# Side-chain swaps in a minibinder against biphenyl 2,3-dioxygenase

A histidine, set just after a proline, is the most distinctive residue in a patch of loops on biphenyl 2,3-dioxygenase from Actinomycetes. That patch is the target of a 63-residue helical minibinder. All structures and binding changes described here are computed, and none is measured in the laboratory.

The target, possibly one domain of the full protein: MKKFLSAVAGTTLAMGLLTGCGSADADEPAVVIEVSNMSYSPASVTIEKGQTVQWHFDDSGLPHDVAGDGPLEGDLKSELLTEGTYEYTFDEAGTFTYHCTPHPAMVGTIIVE

The starting binder: SDKDRELIIKYIEREYEKYRRNGGPDDLRQKLESALKSFYSYLKNDDDREFLDRIYREVERDR

The binder's first helix lies along target residues Gly61 to Pro63 and Glu79 to Thr82. From its second helix, Phe39 rests on the target's Leu62, Pro63 and Pro102, and Tyr42 on Leu80, Thr101 and Pro102. Each mutant is made from, and compared with, the best design so far, called the parent sequence.

## Mutant 1: Asp4Asn

Asp4, in the binder's first helix, lies against the target's Leu80 and hydrogen-bonds to its backbone. Asp4Asn is predicted to preserve affinity, and the parent sequence stays. Asparagine keeps those contacts and adds a hydrogen bond to target Glu79. Its similar shape probably lets it stand in for aspartate, whose charge seems dispensable.

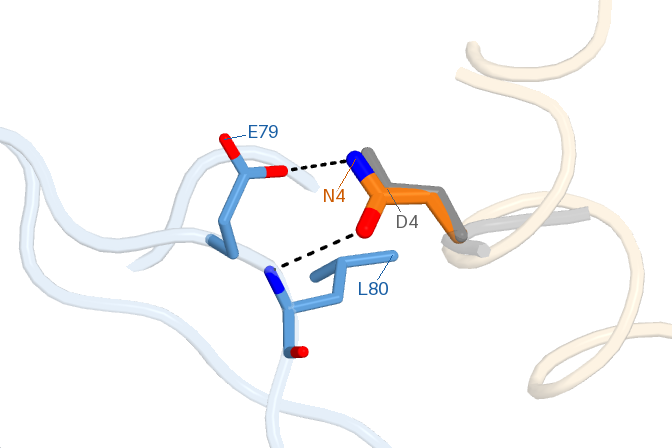
Asp4Asn near Glu79 and Leu80, with the old side chain gray, the new one orange and target residues blue. Throughout, dashed lines are the polar contacts of just the one model drawn; some don't hold up in repeat predictions, and the text doesn't count them.

## Mutant 2: Ile8Ala

One turn along, the binder's Ile8 also packs against target Leu80. Ile8Ala renders the binder far less potent in the prediction and is discarded. No reliable bound arrangement emerges. A methyl group is probably too short to cover the leucine as isoleucine does.

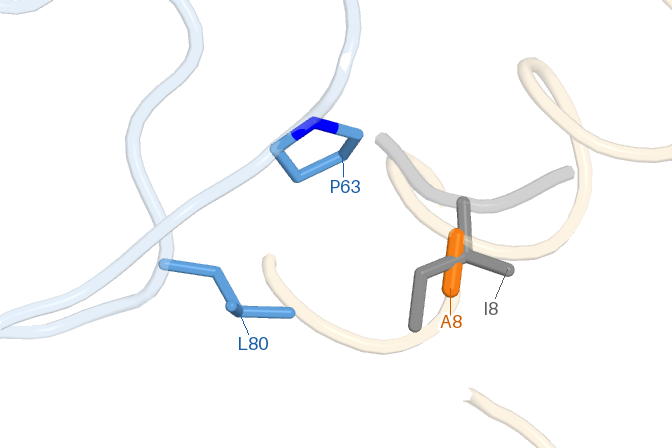
Ile8Ala with target Pro63 and Leu80.

## Mutant 3: Asp4Val

This swap puts a branched hydrocarbon in place of the aspartate that bonds to the target's Leu80 backbone. Once Asp4Val is introduced, the design becomes a much weaker predicted binder, and the swap is dropped. The complex cannot be modelled with confidence. Valine may lack the polar tip that aspartate and asparagine share.

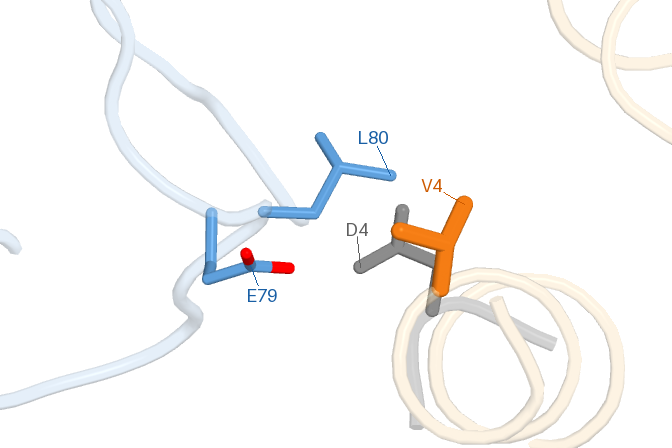
Asp4Val beside target Glu79 and Leu80.

## Mutant 4: Tyr11Trp

Tyr11, in the first helix, lies across the target's Gly61, Leu62 and Pro63. The Tyr11Trp mutant's computed affinity is far lower than that of the parent sequence, which is retained. With no dependable placement to inspect, one can only infer that the larger ring system fits this loop poorly.

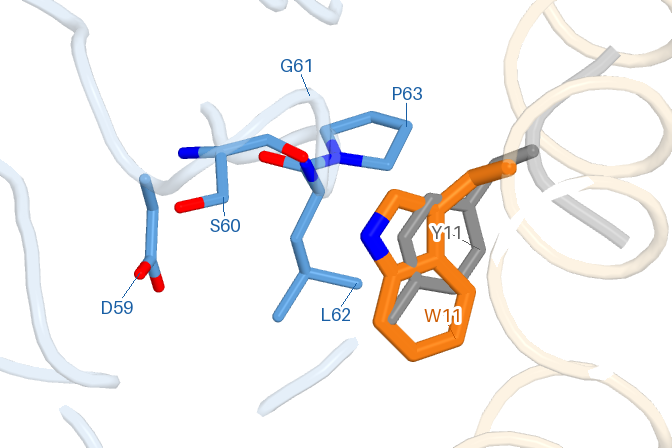
Tyr11Trp and the target loop from Asp59 to Pro63.

## Mutant 5: Ser38Gln

Ser38, in the binder's second helix, only grazes target Pro102 and His103. Carrying Ser38Gln, the modelled complex appears much less stable, so the swap is rejected. Glutamine presses on His103 and hydrogen-bonds to it, contacts that do not explain the loss. It may be too long for this position.

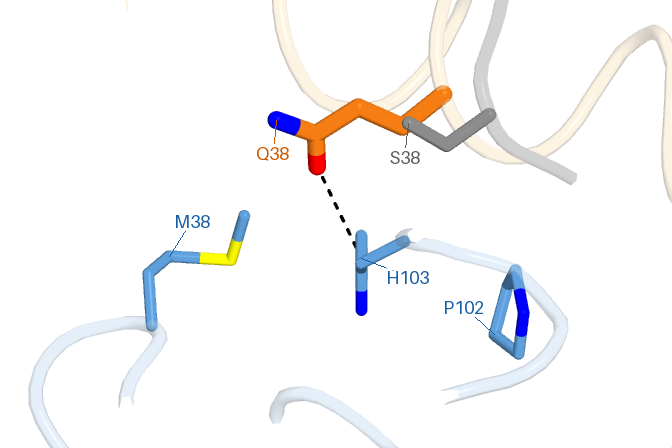
Ser38Gln near target Met38, Pro102 and His103.

## Mutant 6: Leu7Arg

Leu7, in the first helix, packs against the target's Leu80 and Thr82. Leu7Arg is predicted to reduce affinity and is not kept. Arginine still touches Thr82, forms a salt bridge with Glu79 and bonds to the Leu80 backbone, but no longer packs on that leucine. Exposed polar bonds compete with water and may not repay the lost nonpolar contact.

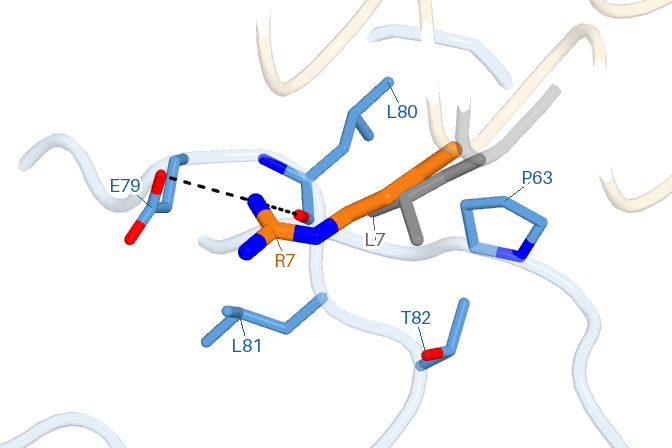
Leu7Arg with target Pro63 and Glu79 to Thr82.

## Mutant 7: Ser38Ala

This swap removes the hydroxyl from the binder serine that skims target Pro102 and His103. Ser38Ala renders the binder more potent in the prediction, and this mutant becomes the parent sequence. Ala38 settles against Pro102. A methyl group plausibly suits the proline ring, and alanine also favors a helix more than serine does.

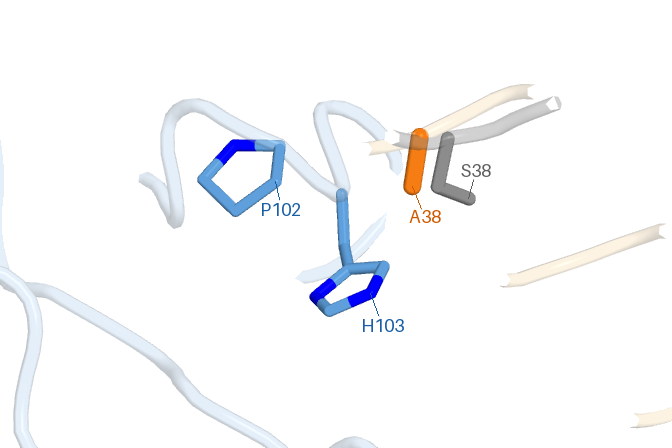
Ser38Ala beside target Pro102 and His103.

## Mutant 8: Asp4Met

In the new parent sequence, Asp4 still rests on target Leu80, though without the backbone hydrogen bond. With Asp4Met introduced, the design is expected to be a far weaker binder, and aspartate stays. No trustworthy complex is obtained. As with valine, a nonpolar group seems a poor substitute despite the neighboring leucine.

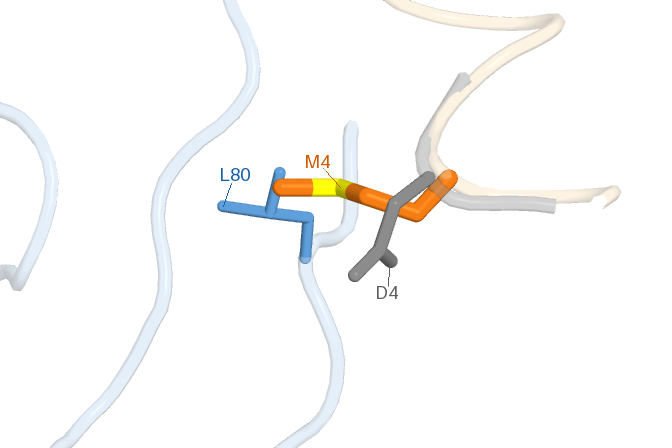
Asp4Met near target Leu80, with the mutant laid onto the earlier design's pose.

## Mutant 9: Tyr11Trp

The tyrosine covering target Gly61 to Pro63 is again swapped for tryptophan, now with Ala38 present. Predicted affinity is far below that of the parent sequence, and the swap is discarded. Again the binder finds no convincing position, which suggests a local misfit that Ala38 cannot offset.

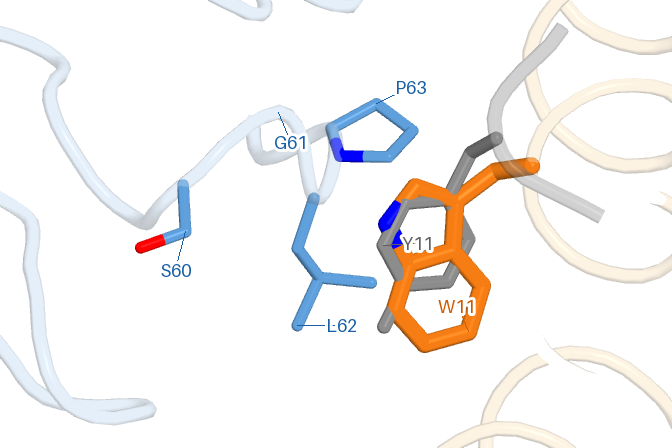
Tyr11Trp with target Ser60 to Pro63.

## Mutant 10: Tyr11Glu

Here an acid replaces the ring lying on the target's Gly61, Leu62 and Pro63. Carrying Tyr11Glu, the computed complex appears far less stable, and tyrosine stays. The bound geometry is uncertain. Glutamate presumably offers too little flat surface while bringing charge to a largely nonpolar patch.

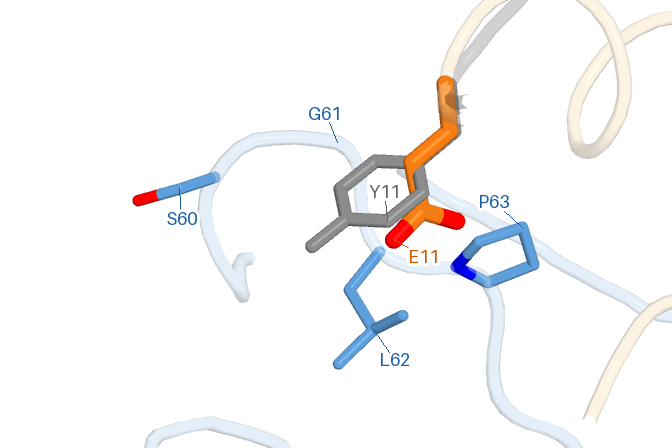
Tyr11Glu near target Ser60 to Pro63, with the mutant overlaid on the earlier design's pose.

## Mutant 11: Leu7Gln

A neutral amide replaces the binder leucine that touches target Leu80 and Thr82. Leu7Gln is predicted to reduce affinity sharply and is dropped. Glutamine hydrogen-bonds to Thr82, but the packing at this position disappears, as does that of binder Ala38 on target Pro102. Together with arginine, it suggests that nonpolar contact matters more here than polar bonds.

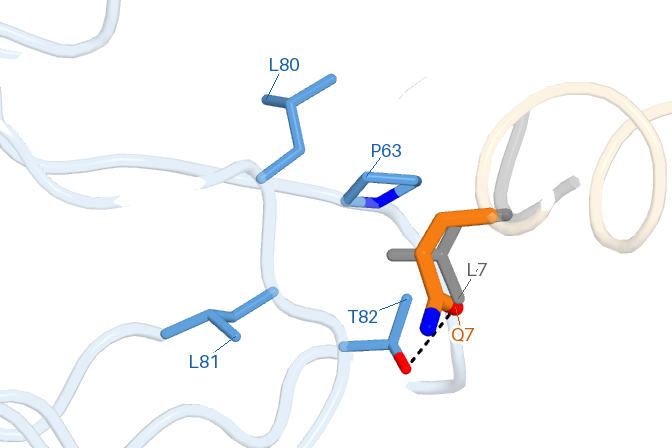
Leu7Gln with target Pro63, Leu80, Leu81 and Thr82.

## Mutant 12: Asp4Thr

Threonine, small and polar, replaces the aspartate resting on target Leu80. Asp4Thr renders the binder much less potent in the model and is rejected. No credible docking results. Polarity alone seems insufficient: the shape common to aspartate and asparagine may be what counts.

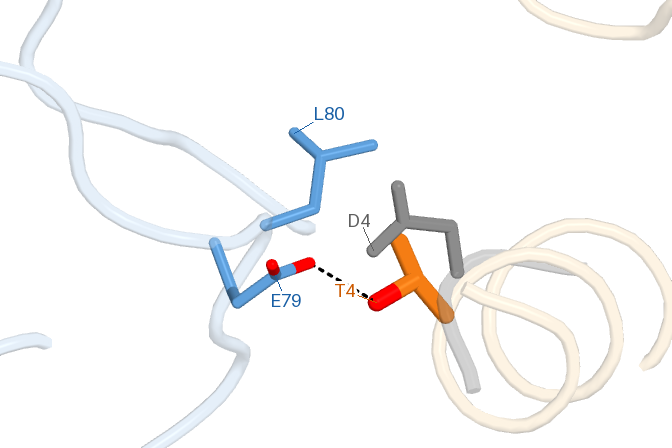
Asp4Thr beside target Glu79 and Leu80.

## Mutant 13: Ala35Gln

Ala35, in the second helix, makes no consistent contact with the target. Once Ala35Gln is introduced, the design becomes a tighter predicted binder, and it is the new parent sequence. Gln35 packs against target Leu62 and hydrogen-bonds to His103, while binder Ala38 loses its packing on Pro102. Glutamine's length apparently bridges a gap here, whereas at position 38 a bond to the same histidine accompanies a large predicted loss.

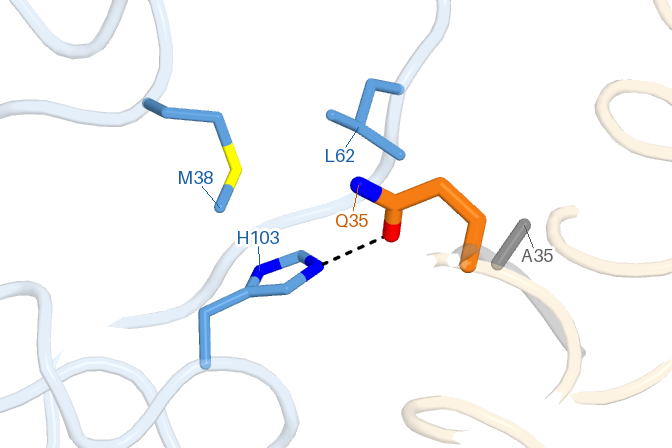
Ala35Gln with target Met38, Leu62 and His103.

## Mutant 14: Ala38Asp

The binder's Ala38 now only brushes target Pro102 and His103. The Ala38Asp mutant's computed affinity is about the same as that of the parent sequence, so alanine stays. Aspartate leans on His103. Being shorter than glutamine, it may fit more easily, although the two are compared in different backgrounds.

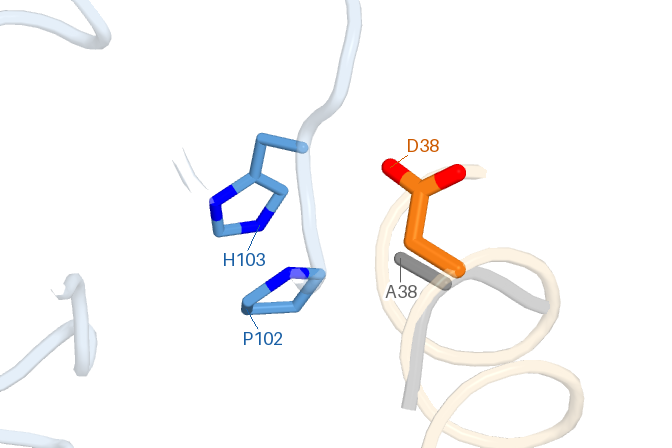
Ala38Asp beside target Pro102 and His103.

## Mutant 15: Ser41Asp

Ser41, in the second helix, has no lasting contact with the target. Carrying Ser41Asp, the modelled complex appears about as stable as before, and the parent sequence is unchanged. Aspartate makes no steady contact either, so its charge probably just meets solvent.

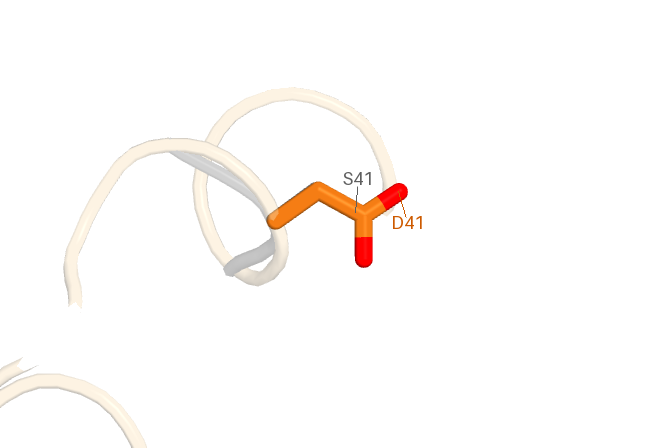
Ser41Asp, with no target residue close enough to be drawn.

## Mutant 16: Asp46Pro

Asp46, in the binder's third helix, likewise stands clear of the target. Asp46Pro is predicted to leave affinity roughly unchanged and is not adopted. Proline also stays out of the interface. It often disrupts helices but can be accommodated near their beginnings, which may apply here.

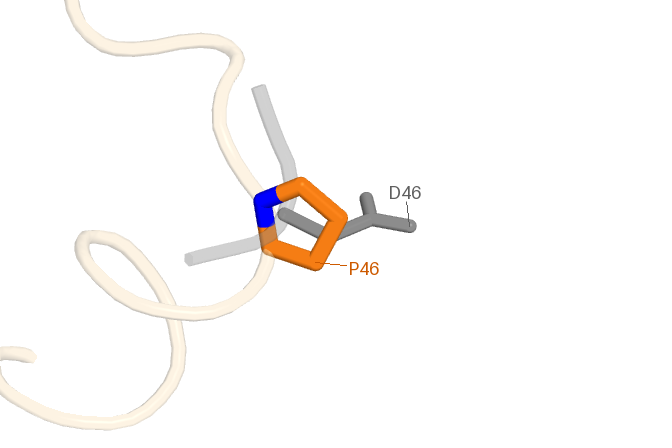
Asp46Pro, with no target residue near enough to show.

## Mutant 17: Tyr11Asn

A short amide replaces the tyrosine spanning target Gly61 to Pro63. Tyr11Asn renders the binder far less potent in the prediction and is discarded. Asparagine still touches that stretch and hydrogen-bonds to the Gly61 backbone. Elsewhere, binder Ala38 regains target Pro102, while binder Tyr42 loses target Thr101. The binder may shift without the ring, whose broad face the amide probably cannot replace.

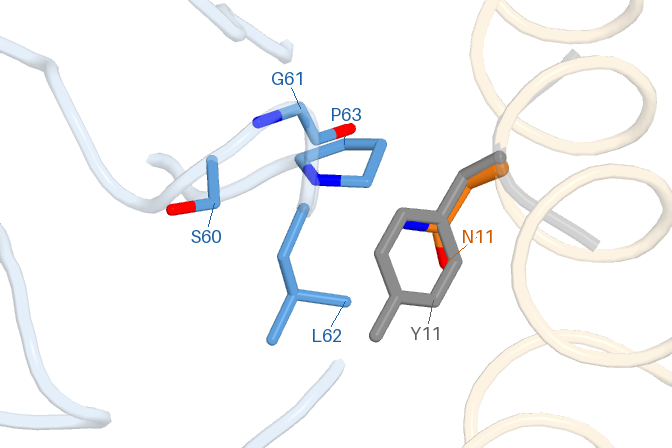
Tyr11Asn with target Ser60 to Pro63.

## The resulting design

The best design is Ser38Ala + Ala35Gln. It is predicted to bind far better than the starting binder, and its interface is modelled with confidence.

Its sequence: SDKDRELIIKYIEREYEKYRRNGGPDDLRQKLESQLKAFYSYLKNDDDREFLDRIYREVERDR

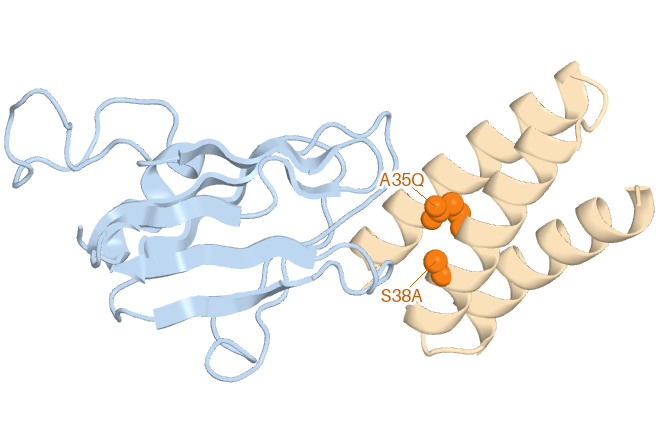
The whole final complex, with the target pale blue, the binder pale orange and the Ser38Ala and Ala35Gln side chains as orange spheres.

## What the target favors

On the binder's first helix, the predictions favor nonpolar bulk at Ile8, against target Leu80, and at Leu7, which in the final model packs on Thr82. Position 11 favors tyrosine across target Gly61 to Pro63 over every larger, charged or smaller residue tried. Position 4 accepts aspartate or asparagine beside Leu80, even though aspartate sits near the like charge of target Glu79.

On the second helix, the predictions favor glutamine at 35, reaching target Leu62 and His103, and a short side chain at 38, such as alanine or aspartate. The binder's Phe39 and Tyr42 supply aromatic packing around target Pro102, and its Arg14 bonds to the backbone of target Ser60, though none of these is tested by a swap. Positions 41 and 46 tolerate the changes tried.

The predictions argue against valine, methionine or threonine at 4, shrinking Ile8, and glutamine at 38. They also disfavor trading the packing of Leu7 or Tyr11 for a hydrogen bond or salt bridge.